Engineer: How does a small helical binder cover a surface where leucines and aromatic rings lie beside charged side chains? The target is a GRF-type domain-containing protein from Triticinae, possibly a single domain of it, and the minibinder has 67 residues.

Target: MVSWSEGSSSSSSDDESVTSQLPRTIPCYEWSGIAHELSSRCLHREPCLRLVAFDSTDTGRRFLACAEEKAELKCNYLEWVDPEWSLALQFCLTELWSMYDKEKTRTG

Starting binder: MSIEFTKEDEEQVLRTGEKLKEAREEGKSFEELIKIAEELEKSFTNPVLRKLFKEMIELIKKVAKKN

Co-folded model of the target and the binder:
Amino acid sequence: MVSWSEGSSSSSSDDESVTSQLPRTIPCYEWSGIAHELSSRCLHREPCLRLVAFDSTDTGRRFLACAEEKAELKCNYLEWVDPEWSLALQFCLTELWSMYDKEKTRTG
Amino acid sequence: MSIEFTKEDEEQVLRTGEKLKEAREEGKSFEELIKIAEELEKSFTNPVLRKLFKEMIELIKKVAKKN
């Protein structure tokens, strides 16, 4: 069972996430922290950070990325844990994100 | 954690996407669109889908609320 923070992620307007090649993320208690139990390694050859995407049709997909906390040191390693969603789910997510984009444009 | 989607989940998601698209094309209000999304969220037996849609809906509402 995946549990995310109540949509209170303050990263919704972060410029860093917009300019990075990594997906925007949402906090998830059950898929977080350093994945010492996995053999995956980032480009620094260090264990990866467990993240959940909150971005386009990848929303909800678990992935592994560089665990470096400082943005200027973080590499662009990305390894998806969950497969690409079905076309039906991608379609629905597209419609939901369209609602978000429309409201975002309307307000500012 | 395990994320698996049944055929029923797939059909429910597709139907909701179609309803949202049709409502958008018909010029339905934001509140009507949100109601459609909330109906799907509540109908999922798959807890991953339910949580995902809840978070998406809450994000959309937060953007609208800032007005």
């Amino acid at each position: 069972m995946v549990s995310w923070s109540e949509g209170s992620s303050s990263s919704s307007s972060d410029d860093e996430s917009v300019t990075s090649q990594l997906p925007r993320t949402i906090p998830c208690y059950e898929w977080s922290g350093i994945a010492h139990e996995l053999s995956s390694r980032c480009l620094h050859r260090e264990p990866c950070l467990r993240l959940v995407a909150f971005d386009s049709t990848d929303t909800g997909r678990r992935f592994l990325a560089c665990a470096e906390e400082k943005a200027e040191l973080k590499c662009n390693y990305l390894e998806w844990v969950d497969p690409e969603w079905s076309l039906a789910l991608q379609f629905c997510l597209t419609e939901l994100w369209s609602m978000y984009d429309k409201e975002k444009t309307r307000t500012g | 954690m395990s994320i698996e989607f049944t055929k029923e989940d797939e059909e429910q998601v597709l139907r909701t996407g179609e309803k949202l698209k049709e409502a958008r094309e018909e010029g339905k209000s934001f509140e009507e669109l949100i109601k459609i999304a909330e109906e799907l969220e509540k109908s999922f037996t798959n807890p991953v889908l339910r949580k995902l849609f809840k978070e998406m809906i809450e994000l959309i509402k937060k953007v609208a609320k800032k007005n």

Analyst: It has to bury nonpolar surface without stranding charges away from water. Every structure and effect here comes from comparing computed interfaces, with nothing measured.

Engineer: The first design changes the binder's leucine 33 to asparagine and lysine 51 to aspartate. Leu33 grazes the target's Met99, and Lys51 rests on its Ser3.

Analyst: The pair is predicted to be tolerated, with no real gain, so the start remains the running best. Asn33 lies against Met99, while Asp51 has no lasting partner. The Ser3 contact seems dispensable.

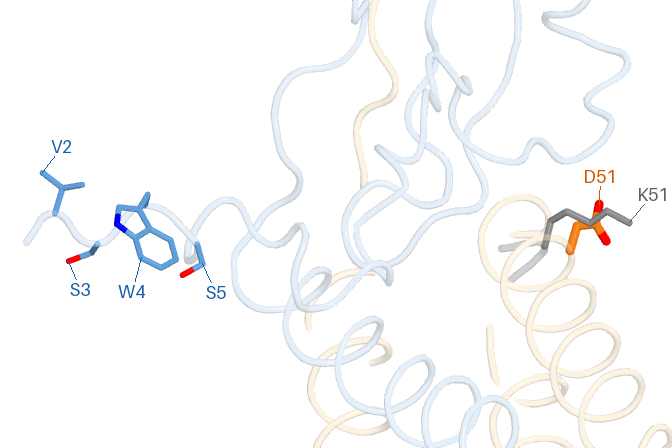
Lysine 51 to aspartate near target Ser3 and Trp4, with the old side chain gray, the new one orange and target residues blue. The close-ups each come from a single predicted structure, whose polar contacts are dashed; a bond that most other predictions lack is treated as absent in the text.

Engineer: What about phenylalanine 53 to tryptophan with glutamate 55 to aspartate, both in the binder's third helix? Phe53 touches target Cys92 and Leu96; Glu55 touches target Trp4 and Ile26.

Analyst: That design ranks lower. Trp53 keeps both partners, Asp55 hardly reaches Ile26, and binder Leu20 loses Leu96. The larger ring may crowd its neighbors, though the shorter acid could also contribute.

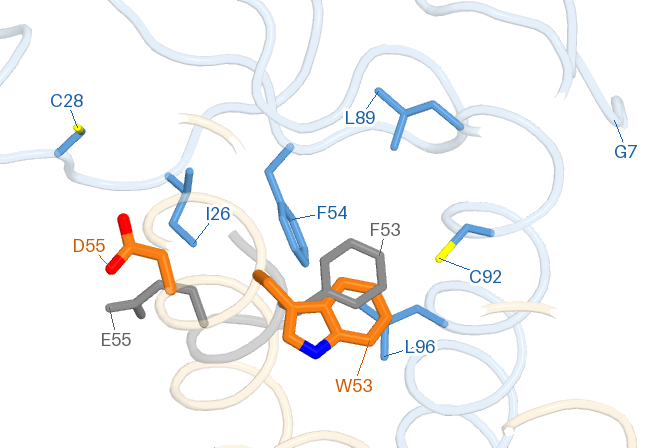
Phenylalanine 53 to tryptophan and glutamate 55 to aspartate, with target Ile26, Cys92 and Leu96.

Engineer: And phenylalanine 5 to isoleucine with glutamate 55 to histidine? Phe5, in the binder's opening loop, lies on target Trp85 and Leu89, and Glu55 again starts on Trp4 and Ile26.

Analyst: It is less likely to bind, by the model. Ile5 holds neither partner, and His55 only brushes target Ile26 and Pro27. Losing aromatic packing is a plausible cost, but both positions weaken together.

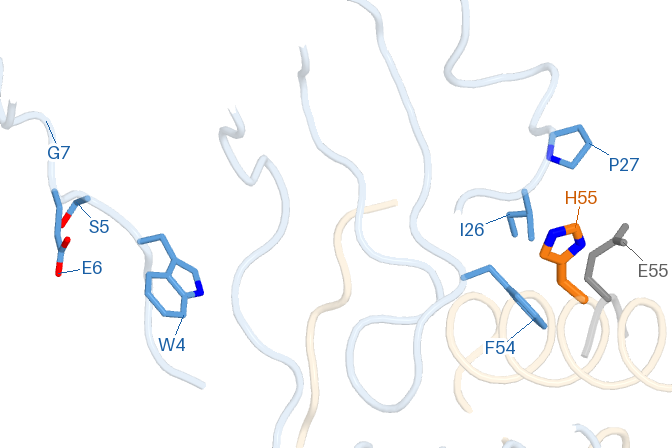
Glutamate 55 to histidine beside target Trp4, Ile26 and Pro27.

Engineer: Suppose we take lysine 51 to alanine and glutamate 55 to glycine, trimming the side chains that meet target Ser3, Trp4 and Ile26?

Analyst: The ranking is about level, and the running best stays. Ala51 makes no stable contact and Gly55 scarcely meets Trp4, which suggests that the two original side chains add little.

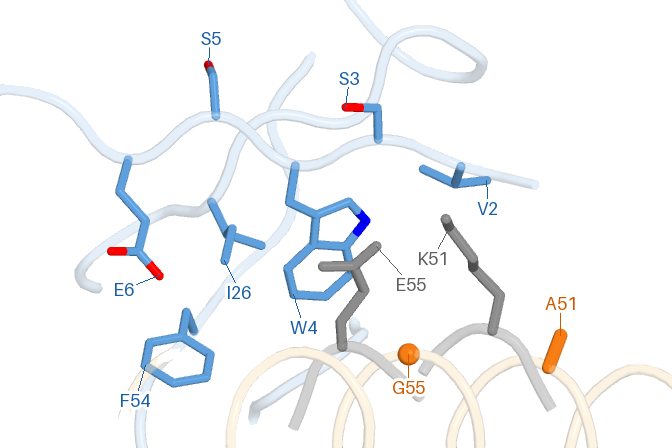
Lysine 51 to alanine and glutamate 55 to glycine near target Ser3, Trp4 and Ile26.

Engineer: Next comes glutamate 55 to glutamine with isoleucine 60 to leucine. Glu55 has its Trp4 and Ile26 contacts, and Ile60 sits against target Leu96, Met99 and Tyr100.

Analyst: This ranks far higher and becomes the running best. Gln55 lies on target Ile26 and Phe54, Leu60 keeps Met99 and Tyr100, and binder Lys51 gains a salt bridge to target Glu30. A neutral amide may suit that nonpolar patch better than an acid, and leucine generally favors helices more than isoleucine does. Neither replacement can take sole credit.

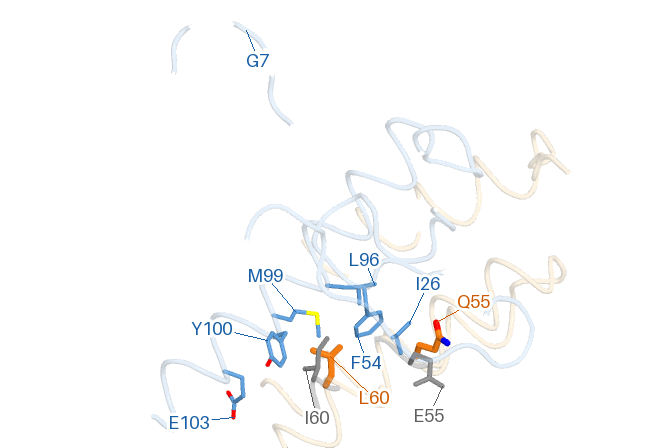
Glutamate 55 to glutamine and isoleucine 60 to leucine, with target Ile26, Phe54, Met99 and Tyr100.

Engineer: From there, what of phenylalanine 53 to valine and asparagine 67 to serine? Phe53 covers target Cys92 and Leu96, while the terminal Asn67 hydrogen-bonds to target Glu103 and touches Thr107.

Analyst: The combination is predicted to be severely damaging. Ser67 preserves both interactions, but Val53 loses Cys92 and only skims Leu96. I suspect a gap left by the missing ring, although that replacement is not isolated.

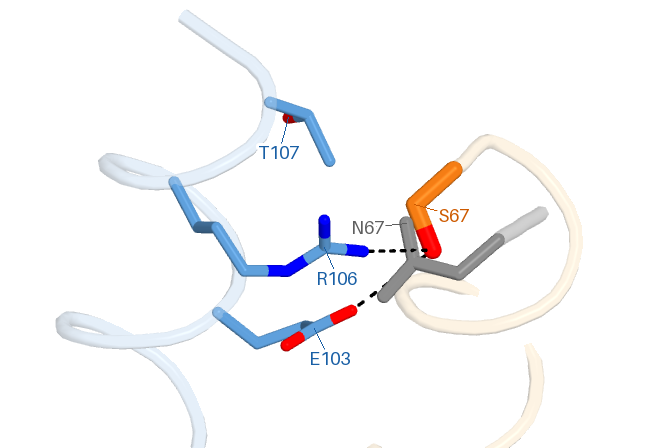
Asparagine 67 to serine beside target Glu103 and Thr107.

Engineer: How does alanine 37 to threonine fare? Ala37, in the binder's second helix, has no regular contact with the target.

Analyst: It is predicted to be advantageous and joins the running best. Thr37 reaches target Leu96, and binder Val13 regains a contact with target Cys92. The somewhat larger side chain probably fills space that alanine leaves open.

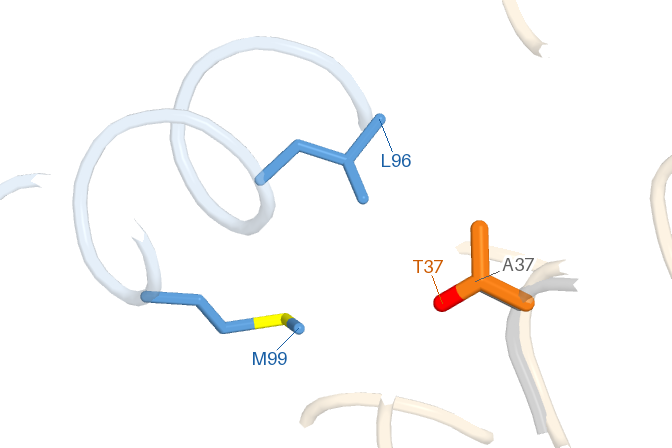
Alanine 37 to threonine near target Leu96 and Met99.

Engineer: Then leucine 49 to glutamate with leucine 59 to isoleucine? Leu49 rests on target Leu89, and Leu59 on target Phe54, Trp97 and Tyr100.

Analyst: That ranks lower. Glu49 leaves the interface, while Ile59 and binder Met56 both lack contact with Trp97. A carboxylate is a poor partner for leucine, and isoleucine's earlier branching may fit the aromatic cluster less well; either could matter.

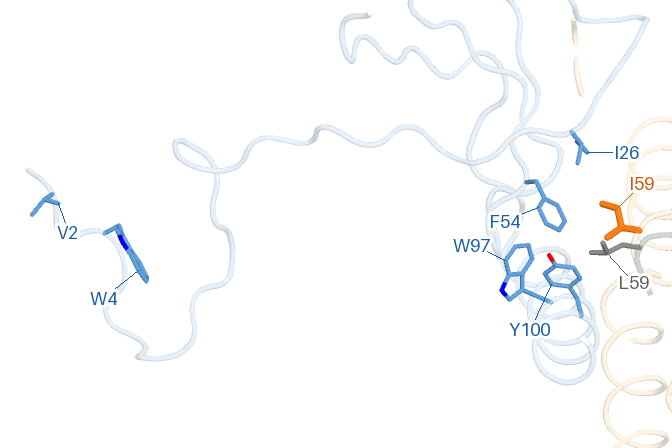
Leucine 59 to isoleucine among target Phe54, Trp97 and Tyr100.

Engineer: What happens with glutamate 4 to proline? Glu4 sits in the binder's opening loop without a consistent target partner.

Analyst: It is predicted to be tolerated, leaving the running best unchanged. Pro4 has no partner either, and the loop apparently accepts a stiffer backbone.

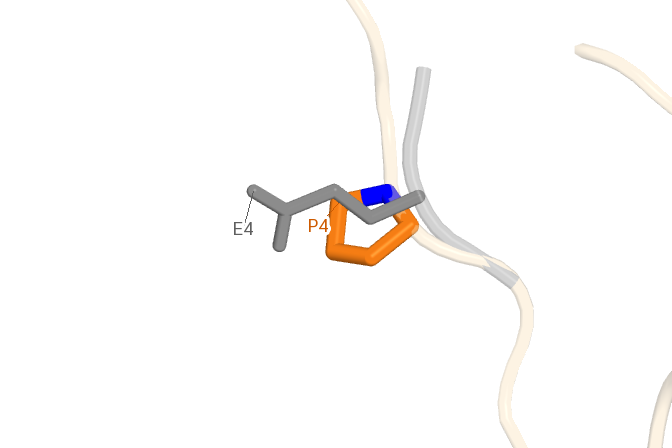
Glutamate 4 to proline, with no target residue near enough to draw.

Engineer: And serine 2 to isoleucine, in the same loop? Ser2 also lacks a stable target contact.

Analyst: It ranks about the same and is not carried forward. Ile2 finds no lasting contact, so its extra nonpolar surface presumably goes unused.

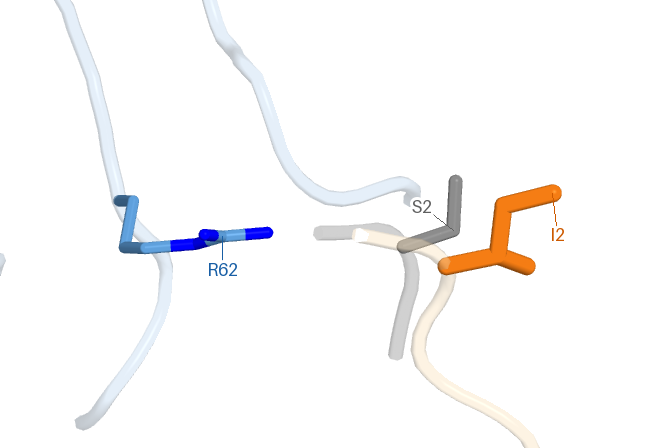
Serine 2 to isoleucine near target Arg62.

Engineer: Consider threonine 16 to isoleucine with valine 63 to glutamate. Thr16, in the binder's first helix, touches target Cys92; Val63 meets target Tyr100, Glu103 and Lys104.

Analyst: This is much less likely to bind, by the model. Both new residues keep the same partners, so contacts alone don't explain it. Glu63 could repel Glu103 despite the nearby lysine, but Ile16 cannot be ruled out.

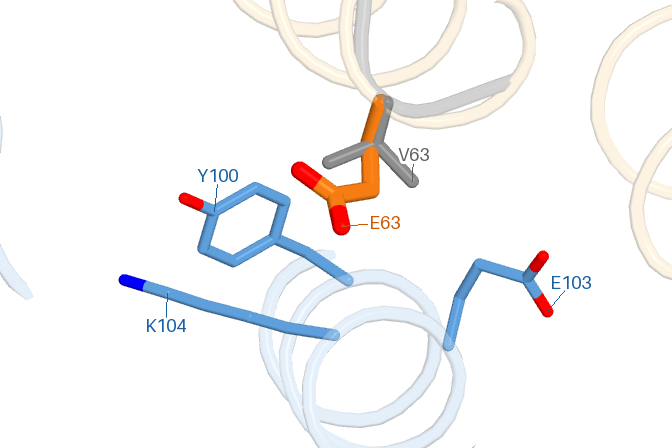
Valine 63 to glutamate beside target Tyr100, Glu103 and Lys104.

Engineer: What about leucine 52 to lysine? Leu52, in the binder's third helix, lies against target Thr59.

Analyst: It ranks far lower. The model cannot place the binder with confidence, so no new contacts can be described. Perhaps this position is too enclosed to accommodate a charge.

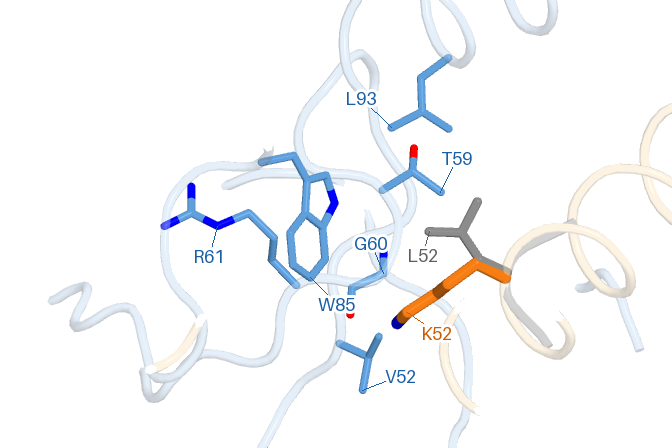
Leucine 52 to lysine, laid onto the earlier design's pose, near target Thr59, Arg61, Trp85 and Leu93.

Engineer: Now take phenylalanine 30 to isoleucine and glutamine 55 to glycine. Phe30 spans target Met99 and Glu103, and Gln55 spans target Ile26 and Phe54.

Analyst: Together they are predicted to be damaging. Ile30 retains only Glu103, and Gly55 makes just a glancing contact with Phe54. Reduced packing at either site could be responsible. Glycine's earlier tolerance is no guide, since it then replaced glutamate in a different background.

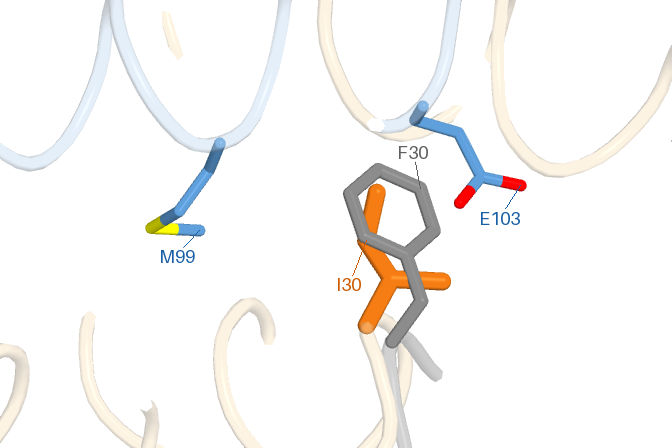
Phenylalanine 30 to isoleucine beside target Met99 and Glu103.

Engineer: How about leucine 14 to phenylalanine with leucine 49 to arginine? Leu14 touches target Ala88 and Phe91, and Leu49 touches target Leu89.

Analyst: The design falls far lower in the ranking. Phe14 keeps both partners, whereas Arg49 only grazes target Trp85 and Leu89. Both charges tried at position 49 lose packing, suggesting a nonpolar preference, though each comes with a second replacement.

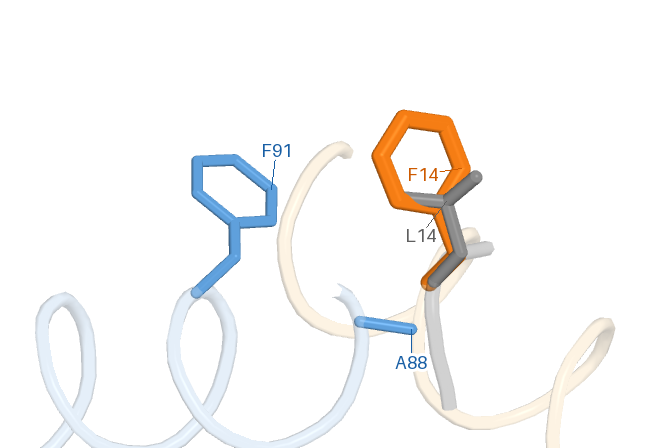
Leucine 14 to phenylalanine against target Ala88 and Phe91.

Engineer: And glutamate 10 to phenylalanine with leucine 60 to methionine? Glu10 hydrogen-bonds to target Ser86, and Leu60 sits on target Met99 and Tyr100.

Analyst: By the model, it is far less likely to bind. Phe10 touches target Ala88 but cannot make that hydrogen bond, and Met60 loses Tyr100. Binder Phe5, Val13 and Leu14 each shed a contact too, so the binder may sit less snugly around its first helix.

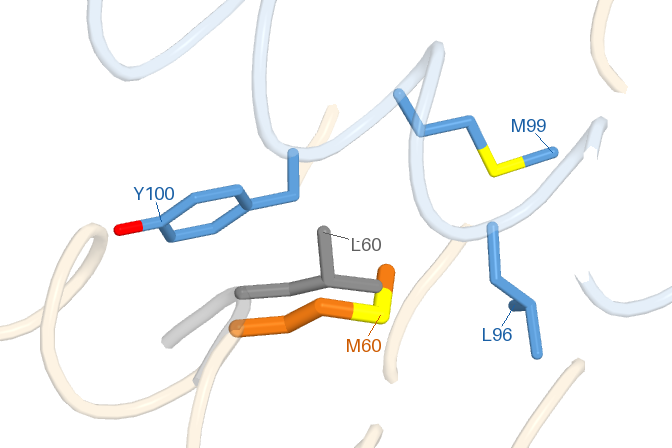
Leucine 60 to methionine near target Leu96, Met99 and Tyr100.

Engineer: What of serine 2 to isoleucine together with leucine 33 to arginine? Ser2 has no regular partner, and Leu33 now rests on target Met99.

Analyst: This ranks higher, and both replacements enter the running best. Ile2 still has no partner, Arg33 stays on Met99, and binder Leu20 gains target Cys92 and Glu95, though Val13 and Leu14 each lose a contact. Since Ile2 alone is neutral, arginine probably supplies the gain. Its long stem can cover methionine while its charge may complement nearby target acids, although it forms no predicted salt bridge.

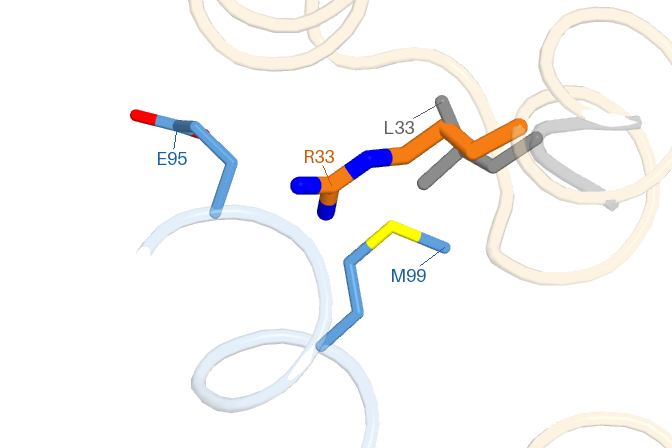
Leucine 33 to arginine near target Glu95 and Met99.

Engineer: Then methionine 56 to lysine? Met56 nestles among target Phe54, Leu96 and Trp97.

Analyst: The replacement is predicted to be damaging. Lys56 reaches the same residues, but binder Phe53 loses target Leu89 and binder Val63 loses target Lys104. The likely cost is a charge placed in a nonpolar pocket.

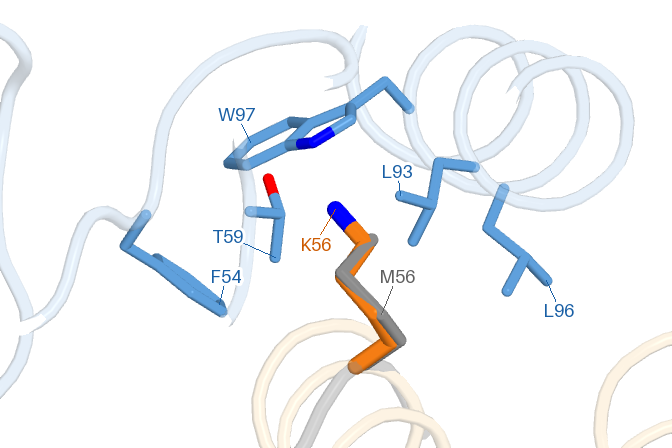
Methionine 56 to lysine among target Phe54, Leu96 and Trp97.

Engineer: Which design comes out best overall?

Analyst: The one combining serine 2 to isoleucine, leucine 33 to arginine, alanine 37 to threonine, glutamate 55 to glutamine and isoleucine 60 to leucine. It ranks far higher than the start, with a confidently predicted interface.

Final binder: MIIEFTKEDEEQVLRTGEKLKEAREEGKSFEERIKITEELEKSFTNPVLRKLFKQMIELLKKVAKKN

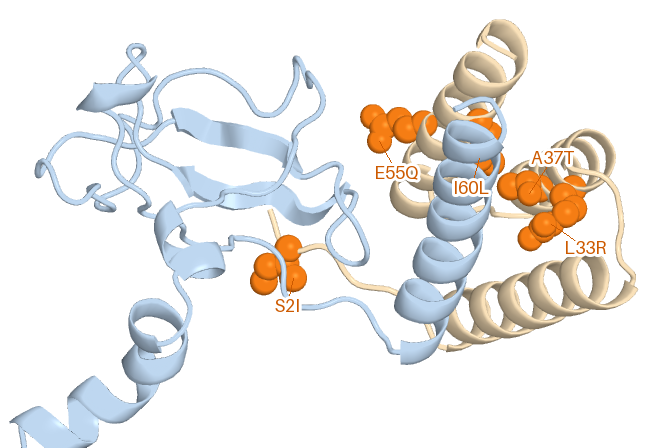
The whole final complex, with the target pale blue, the binder pale orange and side chains that differ from the start as orange spheres.

Engineer: So what does this target want from a binder?

Analyst: The predictions favor nonpolar packing along the target helix from Leu89 to Tyr100 and against neighboring Phe54. The binder's third helix carries much of it, with leucines at 49, 52, 59 and 60, phenylalanine at 53, methionine at 56 and valine at 63. Binder Phe5 and Phe30 add rings at either end, and Thr37 reaches target Leu96.

Around that core, the model favors neutral Gln55 and long, positive Arg33 on the binder. Its Glu10 hydrogen-bonds to target Ser86, and its Arg24 and Lys51 pair with target Glu95 and Glu30, respectively. Binder positions 2 and 4 appear permissive.

The clearest thing to avoid is lysine at binder position 52 or 56. With less certainty, because those replacements come in pairs, the predictions also disfavor charges at 49 and 63, resizing Phe53, and giving up the rings at 5 and 30 or the hydrogen bond at 10.